A protein surface that mixes exposed hydrophobic side chains with lysines and arginine poses a double problem: a binder has to cover the nonpolar patches while leaving the charges paired or in water. This site on large ribosomal subunit protein uL24, from an Omnitrophica bacterium, is such a surface.

Target sequence: MLRIRKNDQVMVMAGKNKGKTGKIVRVLPKAGKAVVENINVMKKAVKKSDTYPQGGYVELEKPLSLSNLMLVDKKLNQPTRFTVKVLEDGGKIRIAKKSGETL

Starting design, a helical minibinder of 87 residues: GAPADYMDEVLEMFEDEFEKMRRQLREAGKNPDTVDEMIEILREAGRVDSPEEMRATFEERAGEKYRDVLKPFFEIGLEMYEDELNQ

Predicted structure:
Amino acid sequence: MLRIRKNDQVMVMAGKNKGKTGKIVRVLPKAGKAVVENINVMKKAVKKSDTYPQGGYVELEKPLSLSNLMLVDKKLNQPTRFTVKVLEDGGKIRIAKKSGETL
Amino acid sequence: GAPADYMDEVLEMFEDEFEKMRRQLREAGKNPDTVDEMIEILREAGRVDSPEEMRATFEERAGEKYRDVLKPFFEIGLEMYEDELNQ
């Protein structure tokens, strides 16, 4: 089970994007990274050519290391650590340590 | 190695742009399957173990035909790989 998943709200804890928050839009588990909406954006133009007649524009969020991301406790609006609780039906939930909120 | 699996994940990030290329080629009366060849060039460049080898493989495989169209994609992939090495 991945600790951080698609649609989680996270804060960047290190690097040039430190302190920014955003929603996970993609997890790259083999690389140990995740793409966070509107964070670490890069843009590059692709010029017209015989193989790309009208050209284009590549725009995307560069992945960030999962080790530099923390879940945001929505009630406290702060980064939080969490524990995993296994329910009676075998389901798993994540519990924020400070607030006790389900994440 | 591990770079090949990583590159597959990175190439998925470009899928919208690759579809845009295919559409433009079709509209121009050209073969959109050319994009599959371009994707393989990027994938092969990702199957080596260093930035220097990635660049050499890219330059060799892309040639003059694909270098300019693929260079932005290659540079994004290389930046992502170099960021990983420096983490």

All structures and binding effects here come from computation, not measurement. Each variant is compared with the working design, the best so far, and its substitutions are carried forward only if it does better. Substitutions are always in the binder.

## Variant 1

Q: Is it true that M13→W/L25→T would leave binding unaffected?

A: No, predicted binding drops. In helix 1, M13 rests against target R26 and P63, and L25 against target T51. The variant cannot be placed reliably on the target. The bulky tryptophan may not fit, or threonine may offer too little nonpolar surface.

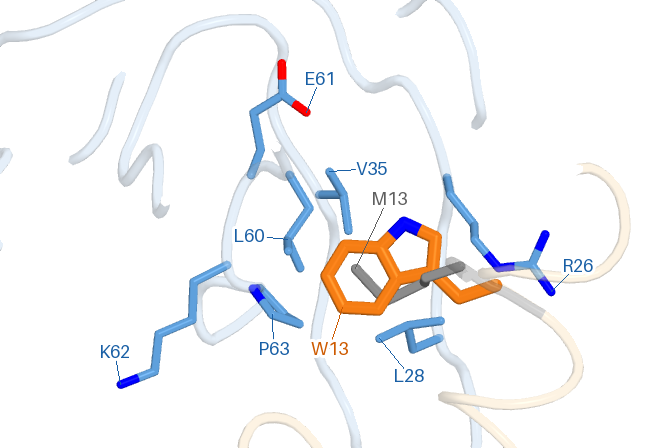
M13→W near target R26, L28, V35 and P63, with the old side chain gray, the new one orange and target residues blue. Throughout, dashed lines are the polar contacts of just the one model drawn; the discussion ignores those that don't recur across predictions.

## Variant 2

Q: Does Q24→N/M80→F/Y81→F impair binding?

A: No, it improves predicted binding, and all three substitutions are kept. The shorter N24 trades hydrogen bonds to the backbone of target Q54 and G55 for one to that of T51. F80 retains methionine's contacts with target K62 and P63 and adds M42. Position 81 has no stable contact before or after. No single substitution can be credited.

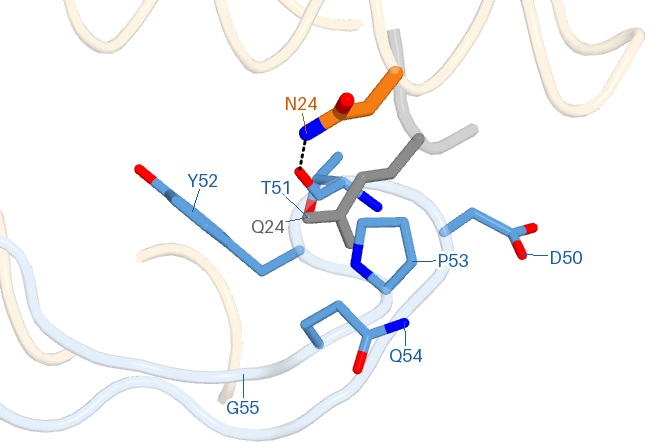
Q24→N beside the target loop from D50 to G55.

## Variant 3

Q: In which direction does Y6→F/I76→D/Q87→D shift affinity?

A: Downward; predicted affinity falls sharply. Y6 meets target A31, Q87 grazes target K33, and I76, in helix 4, lies against target M42, K44 and L60. No reliable complex emerges afterward. Aspartate at 76 is a plausible cause, since burying a charge among nonpolar groups is costly.

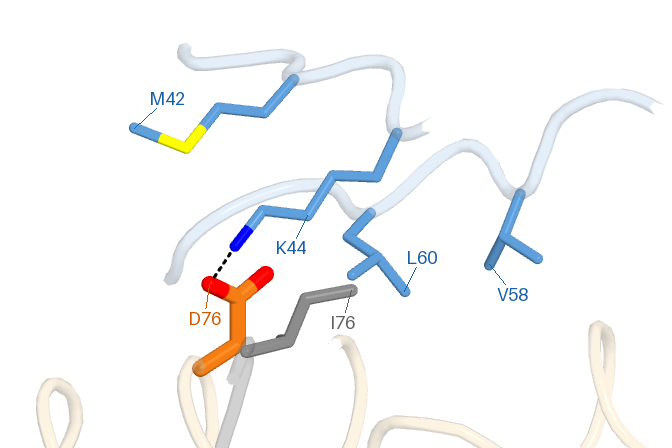
I76→D with target M42, K44, V58 and L60.

## Variant 4

Q: Would I76→E/D83→E/E84→Q leave binding as it is?

A: No, binding is expected to drop. The binder shifts, and E76 gives up isoleucine's contacts for a salt bridge with target K62. Position 83 switches from target K62 to K33, while Q84 loses its bridge to that lysine. Ion pairing apparently does not make up for the lost hydrophobic packing.

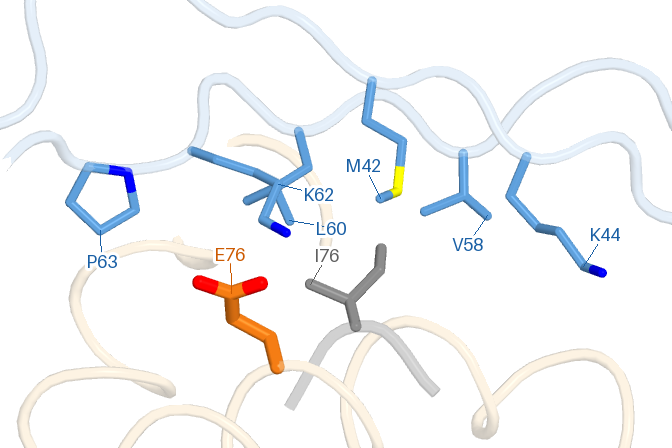
I76→E with target M42, K44, L60 and K62.

## Variant 5

Q: Does N24→Q/G77→I weaken binding?

A: No; predicted binding stays about the same, so neither substitution is kept. Q24 again reaches the backbone of target Q54 and G55, while I77, like the glycine, makes no lasting contact. Binder L25 and A28 lose target D50 as contacts form elsewhere, so gains and losses may cancel.

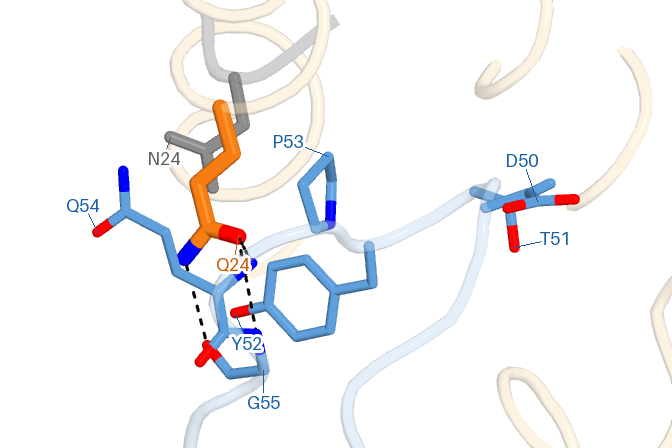
N24→Q with target T51, Y52, Q54 and G55.

## Variant 6

Q: Which way does A2→P/N24→Q/K71→A move affinity?

A: Upward; predicted affinity rises, and all three enter the working design. Q24 regains the same hydrogen bonds as in variant 5. Positions 2 and 71 have no stable target contact, although binder P3 now meets target K30 and A31. Since glutamine brings no net gain alongside I77, its companions probably matter, perhaps by shaping the binder.

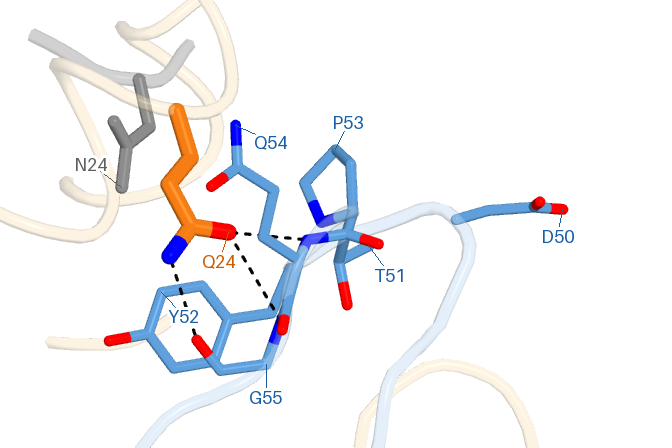
N24→Q against target residues D50 through G55.

## Variant 7

Q: Is binding unaffected by Y6→F/Q24→T/D83→V?

A: No, modelled binding drops steeply. F6 loses tyrosine's contact with target A31. T24 still touches target Y52 and Q54, with a backbone hydrogen bond to Q54, but loses the bond to G55. V83 swaps a salt bridge with target K62 for contact with A31. Each loss could contribute.

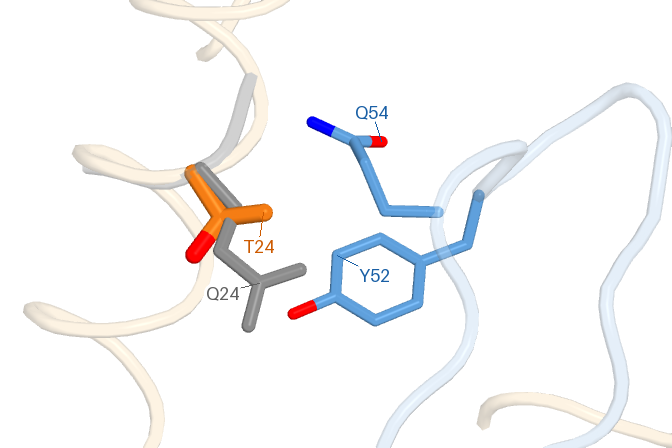
Q24→T with target Y52 and Q54, the old binder laid onto the new pose.

## Variant 8

Q: Does E12→R/F73→L impair binding?

A: No; predicted binding is left essentially intact, and the working design stands. R12 replaces a salt bridge to target R26 with a nearby like charge, while L73 touches target V58 as phenylalanine does. This suggests that the bridge is dispensable here and that leucine supplies enough nonpolar surface, though opposing effects could cancel.

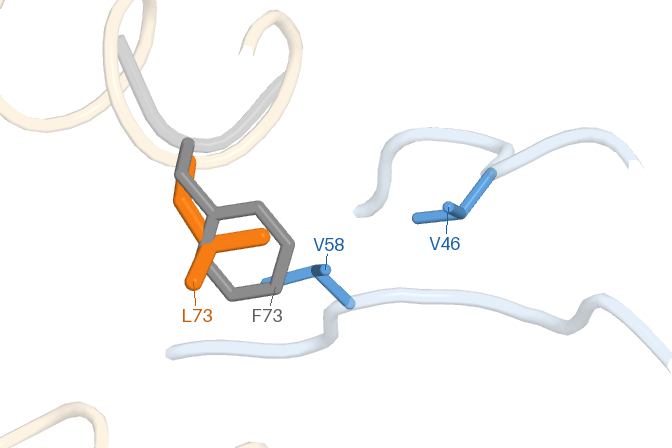
F73→L with target V46 and V58.

## Variant 9

Q: In which direction does A4→L/F14→E/M38→A shift affinity?

A: Downward, by a large predicted margin. F14 covers target V58 and L60, whereas E14 touches only L60 and brings a charge to a nonpolar patch. Positions 4 and 38 lose faint contacts with target K30 and T51, respectively. Removing two large hydrophobic side chains may also loosen the binder's fold.

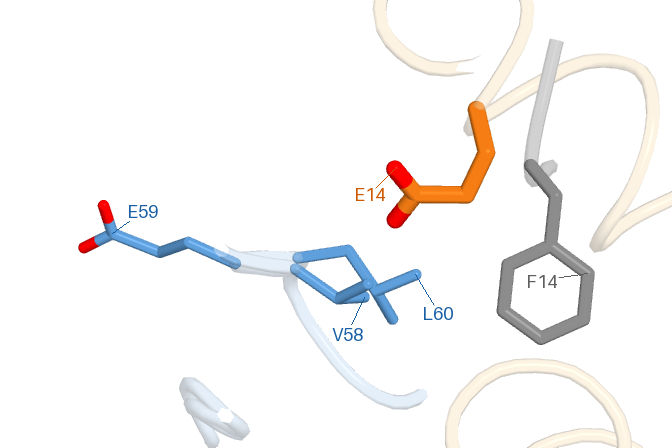
F14→E with target V58, E59 and L60.

## Variant 10

Q: Is it true that R47→E/K65→E would leave binding unchanged?

A: No, computed binding is far weaker. Both positions lie in loops: 47 has no lasting target contact either way, and 65 loses only a glancing one with target T51. These contacts do not explain the result. Two charge reversals might destabilize an already acidic binder.

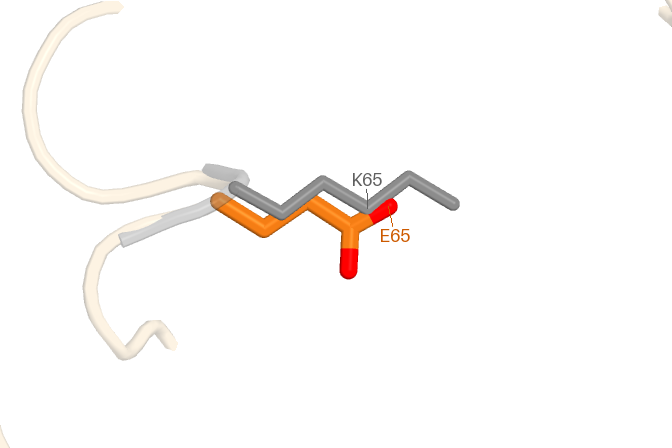
K65→E, with no target residue close enough to be drawn.

## Variant 11

Q: Does K65→R/E75→K harm binding?

A: Yes, predicted binding is impaired. R65 keeps its charge but loses the light touch on target T51. In helix 4, E75 only skims target K44, whereas K75 lies against it. Bringing two lysines together may cost more than the added packing returns.

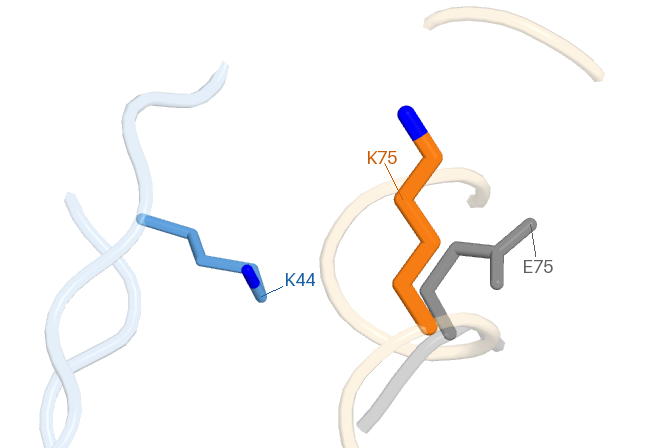
E75→K beside target K44.

## Variant 12

Q: Which way does E44→A/F80→M move affinity?

A: Upward; affinity is predicted to rise, and both substitutions are kept. F80 contacts target M42, L60, K62 and P63, while the flexible M80 contacts K33 and P63. Position 44, in helix 2, stays out of the interface. Elsewhere, binder E9 gains target P29 and a hydrogen bond to the backbone of target K30, so helix 1 may be better seated.

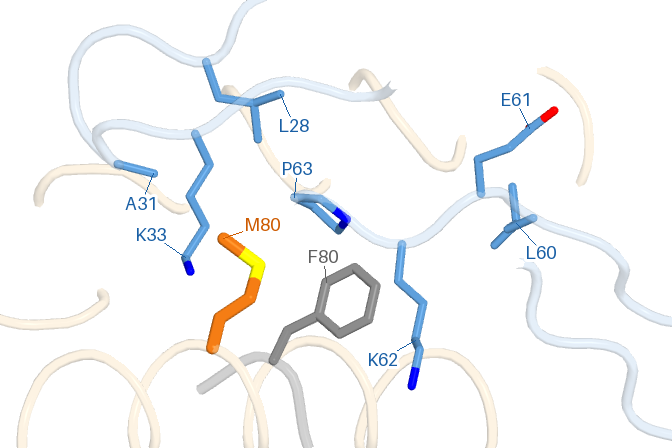
F80→M with target K33, L60, K62 and P63.

## Variant 13

Q: Would E9→T/E12→R/E27→Q leave binding unaffected?

A: No, predicted binding falls greatly. E9 lies along target L28, P29 and K30 and hydrogen-bonds to the backbone of K30 and A31; T9 retains only L28. R12 loses the bridge to target R26, while Q27 preserves a hydrogen bond to target Q54. Because variant 8 tolerates R12, the shortened position 9 is the likelier cause.

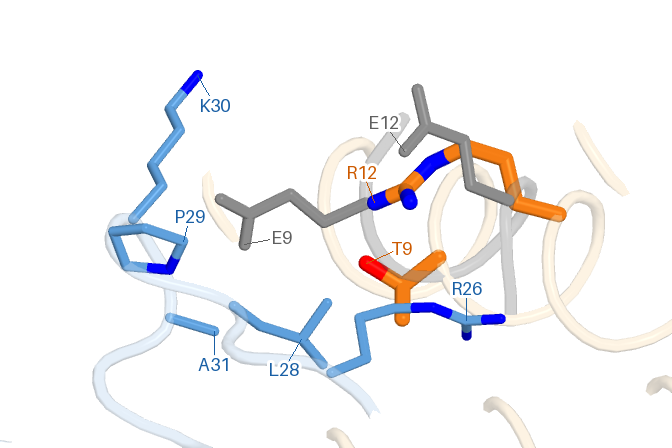
E9→T/E12→R with target R26, L28, P29, K30 and A31.

## Variant 14

Q: Does D5→Y/D68→G impair binding?

A: Yes, modelled binding is severely impaired. Y5 turns a faint contact with target K30 into packing and a hydrogen bond to its backbone, but binder Y6 and E9 lose their packing on that lysine. G68 loses a slight contact with target V46. Tyrosine may displace its neighbors, and glycine may weaken helix 4.

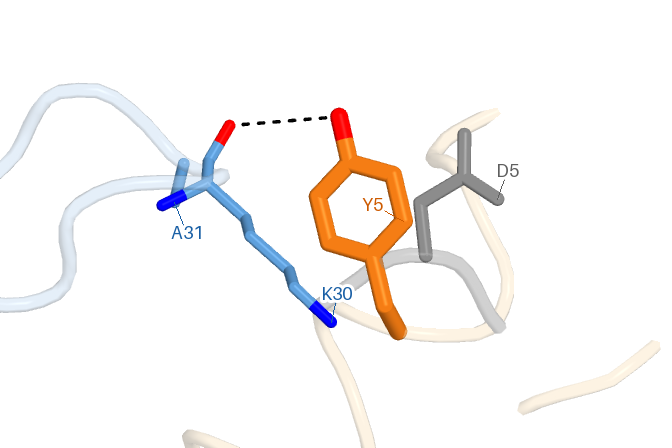
D5→Y with target K30 and A31.

## Variant 15

Q: In which direction does Y6→E/E17→F/K20→T shift affinity?

A: Downward; predicted affinity drops. E6 still meets target K30 and A31. F17 keeps target V58 but loses L60, and T20 brushes target Y52 but no longer Y57. A rigid ring at 17 may fit this strand less well than flexible glutamate, though its effect is not isolated.

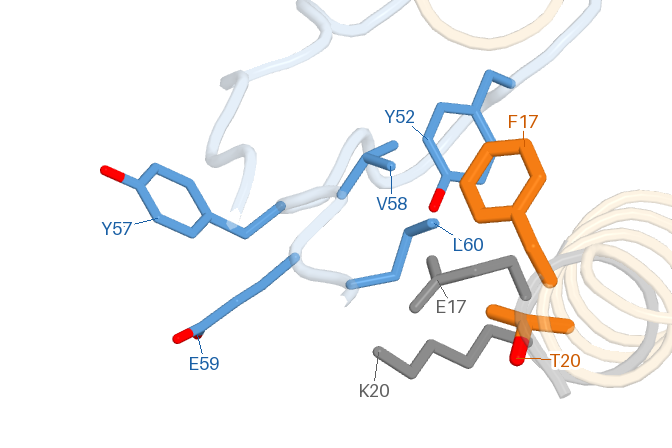
E17→F/K20→T with target Y52, Y57, V58 and L60.

## Variant 16

Q: Is binding unchanged by E9→D/V69→M/P72→F?

A: No, it is predicted to be much weaker, with no dependable bound arrangement. In the working design, V69 meets target V46 and Y52, and P72 meets target M42, K44 and V58. Larger residues may crowd these spots, and aspartate may be too short to reach the target backbone as E9 does.

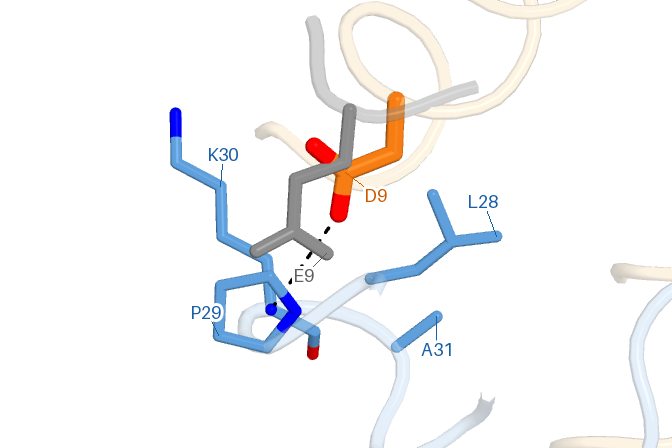
E9→D with target L28, P29, K30 and A31.

## Variant 17

Q: Does K20→W/V69→I/D83→N weaken binding?

A: Yes, predicted binding suffers heavily, and the binder's placement becomes uncertain. Beforehand, K20 only grazes target Y52 and Y57, and D83 target K33, while V69 sits against target V46 and Y52. Added bulk at 20 or 69 could obstruct the fit, but the contacts do not settle the cause.

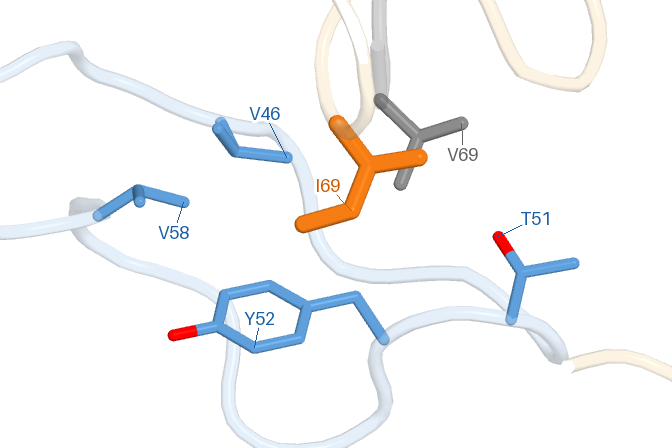
V69→I with target V46, T51, Y52 and V58.

## Variant 18

Q: Which way does E12→L/F73→W/E79→D move affinity?

A: Downward; computed affinity drops sharply. L12 loses the bridge to target R26, while D79 keeps the one to target K62. Position 73 moves from target V58 and L60 to V46 and V58, and binder E17 also loses L60. Tryptophan may be too large for this patch.

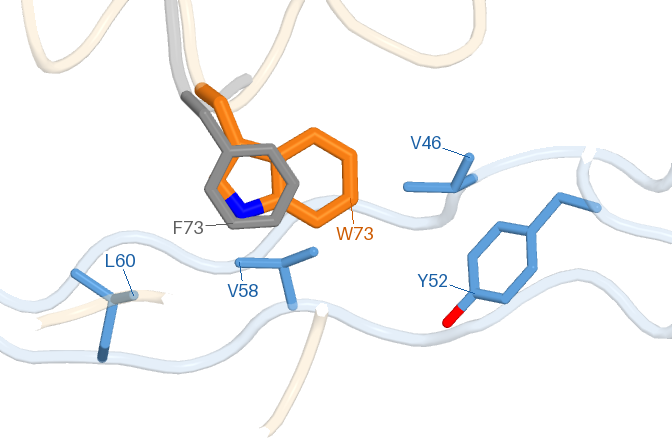
F73→W with target V46, Y52, V58 and L60.

## The final design

Variant 12 is the best overall: GPPADYMDEVLEMFEDEFEKMRRQLREAGKNPDTVDEMIEILRAAGRVDSPEEMRATFEERAGEKYRDVLAPFFEIGLEMFEDELNQ

It is predicted to bind far better than the starting design. Positions 24 and 80 have returned to their original residues, leaving A2→P/E44→A/K71→A/Y81→F. None of these holds a stable target contact, so the benefit is presumably indirect, through the binder's shape or stability.

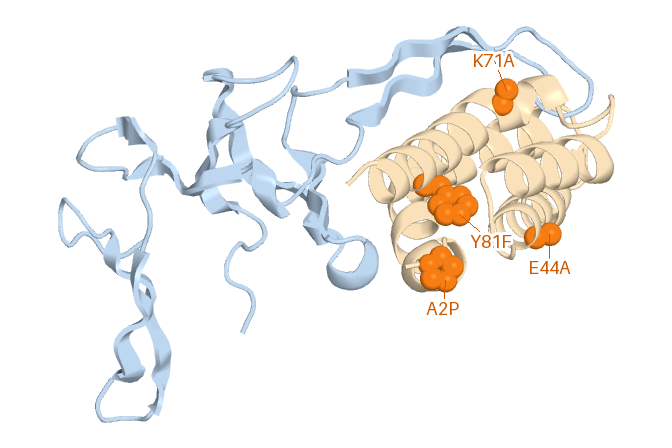
The final complex, with the target pale blue, the binder pale orange and side chains that differ from the start as orange spheres.

## What this target wants

The predictions favor a nonpolar center built from binder helices 1 and 4. F14 and F73 cover the target strand at V58 and L60, I76 and P72 cover target M42, M13 and M80 meet target P63, and M21 and V69 meet target Y52. Leucine appears acceptable at 73, and methionine or phenylalanine at 80.

Around that center, they favor polar side chains long enough to reach the target backbone: E9 for target K30 and A31, and Q24 for target Q54 and G55, with asparagine an alternative that bonds to target T51. Binder E79 pairs with target K62, and E12 with target R26, though the latter pair seems dispensable.

They disfavor variants with acids at 14 or 76, shorter residues at 9, threonine at 24, extra bulk at 13, 69, 72 or 73, lysine facing target K44, or acids replacing the basic loop residues at 47 and 65. Because every variant combines substitutions, each of these preferences remains an inference.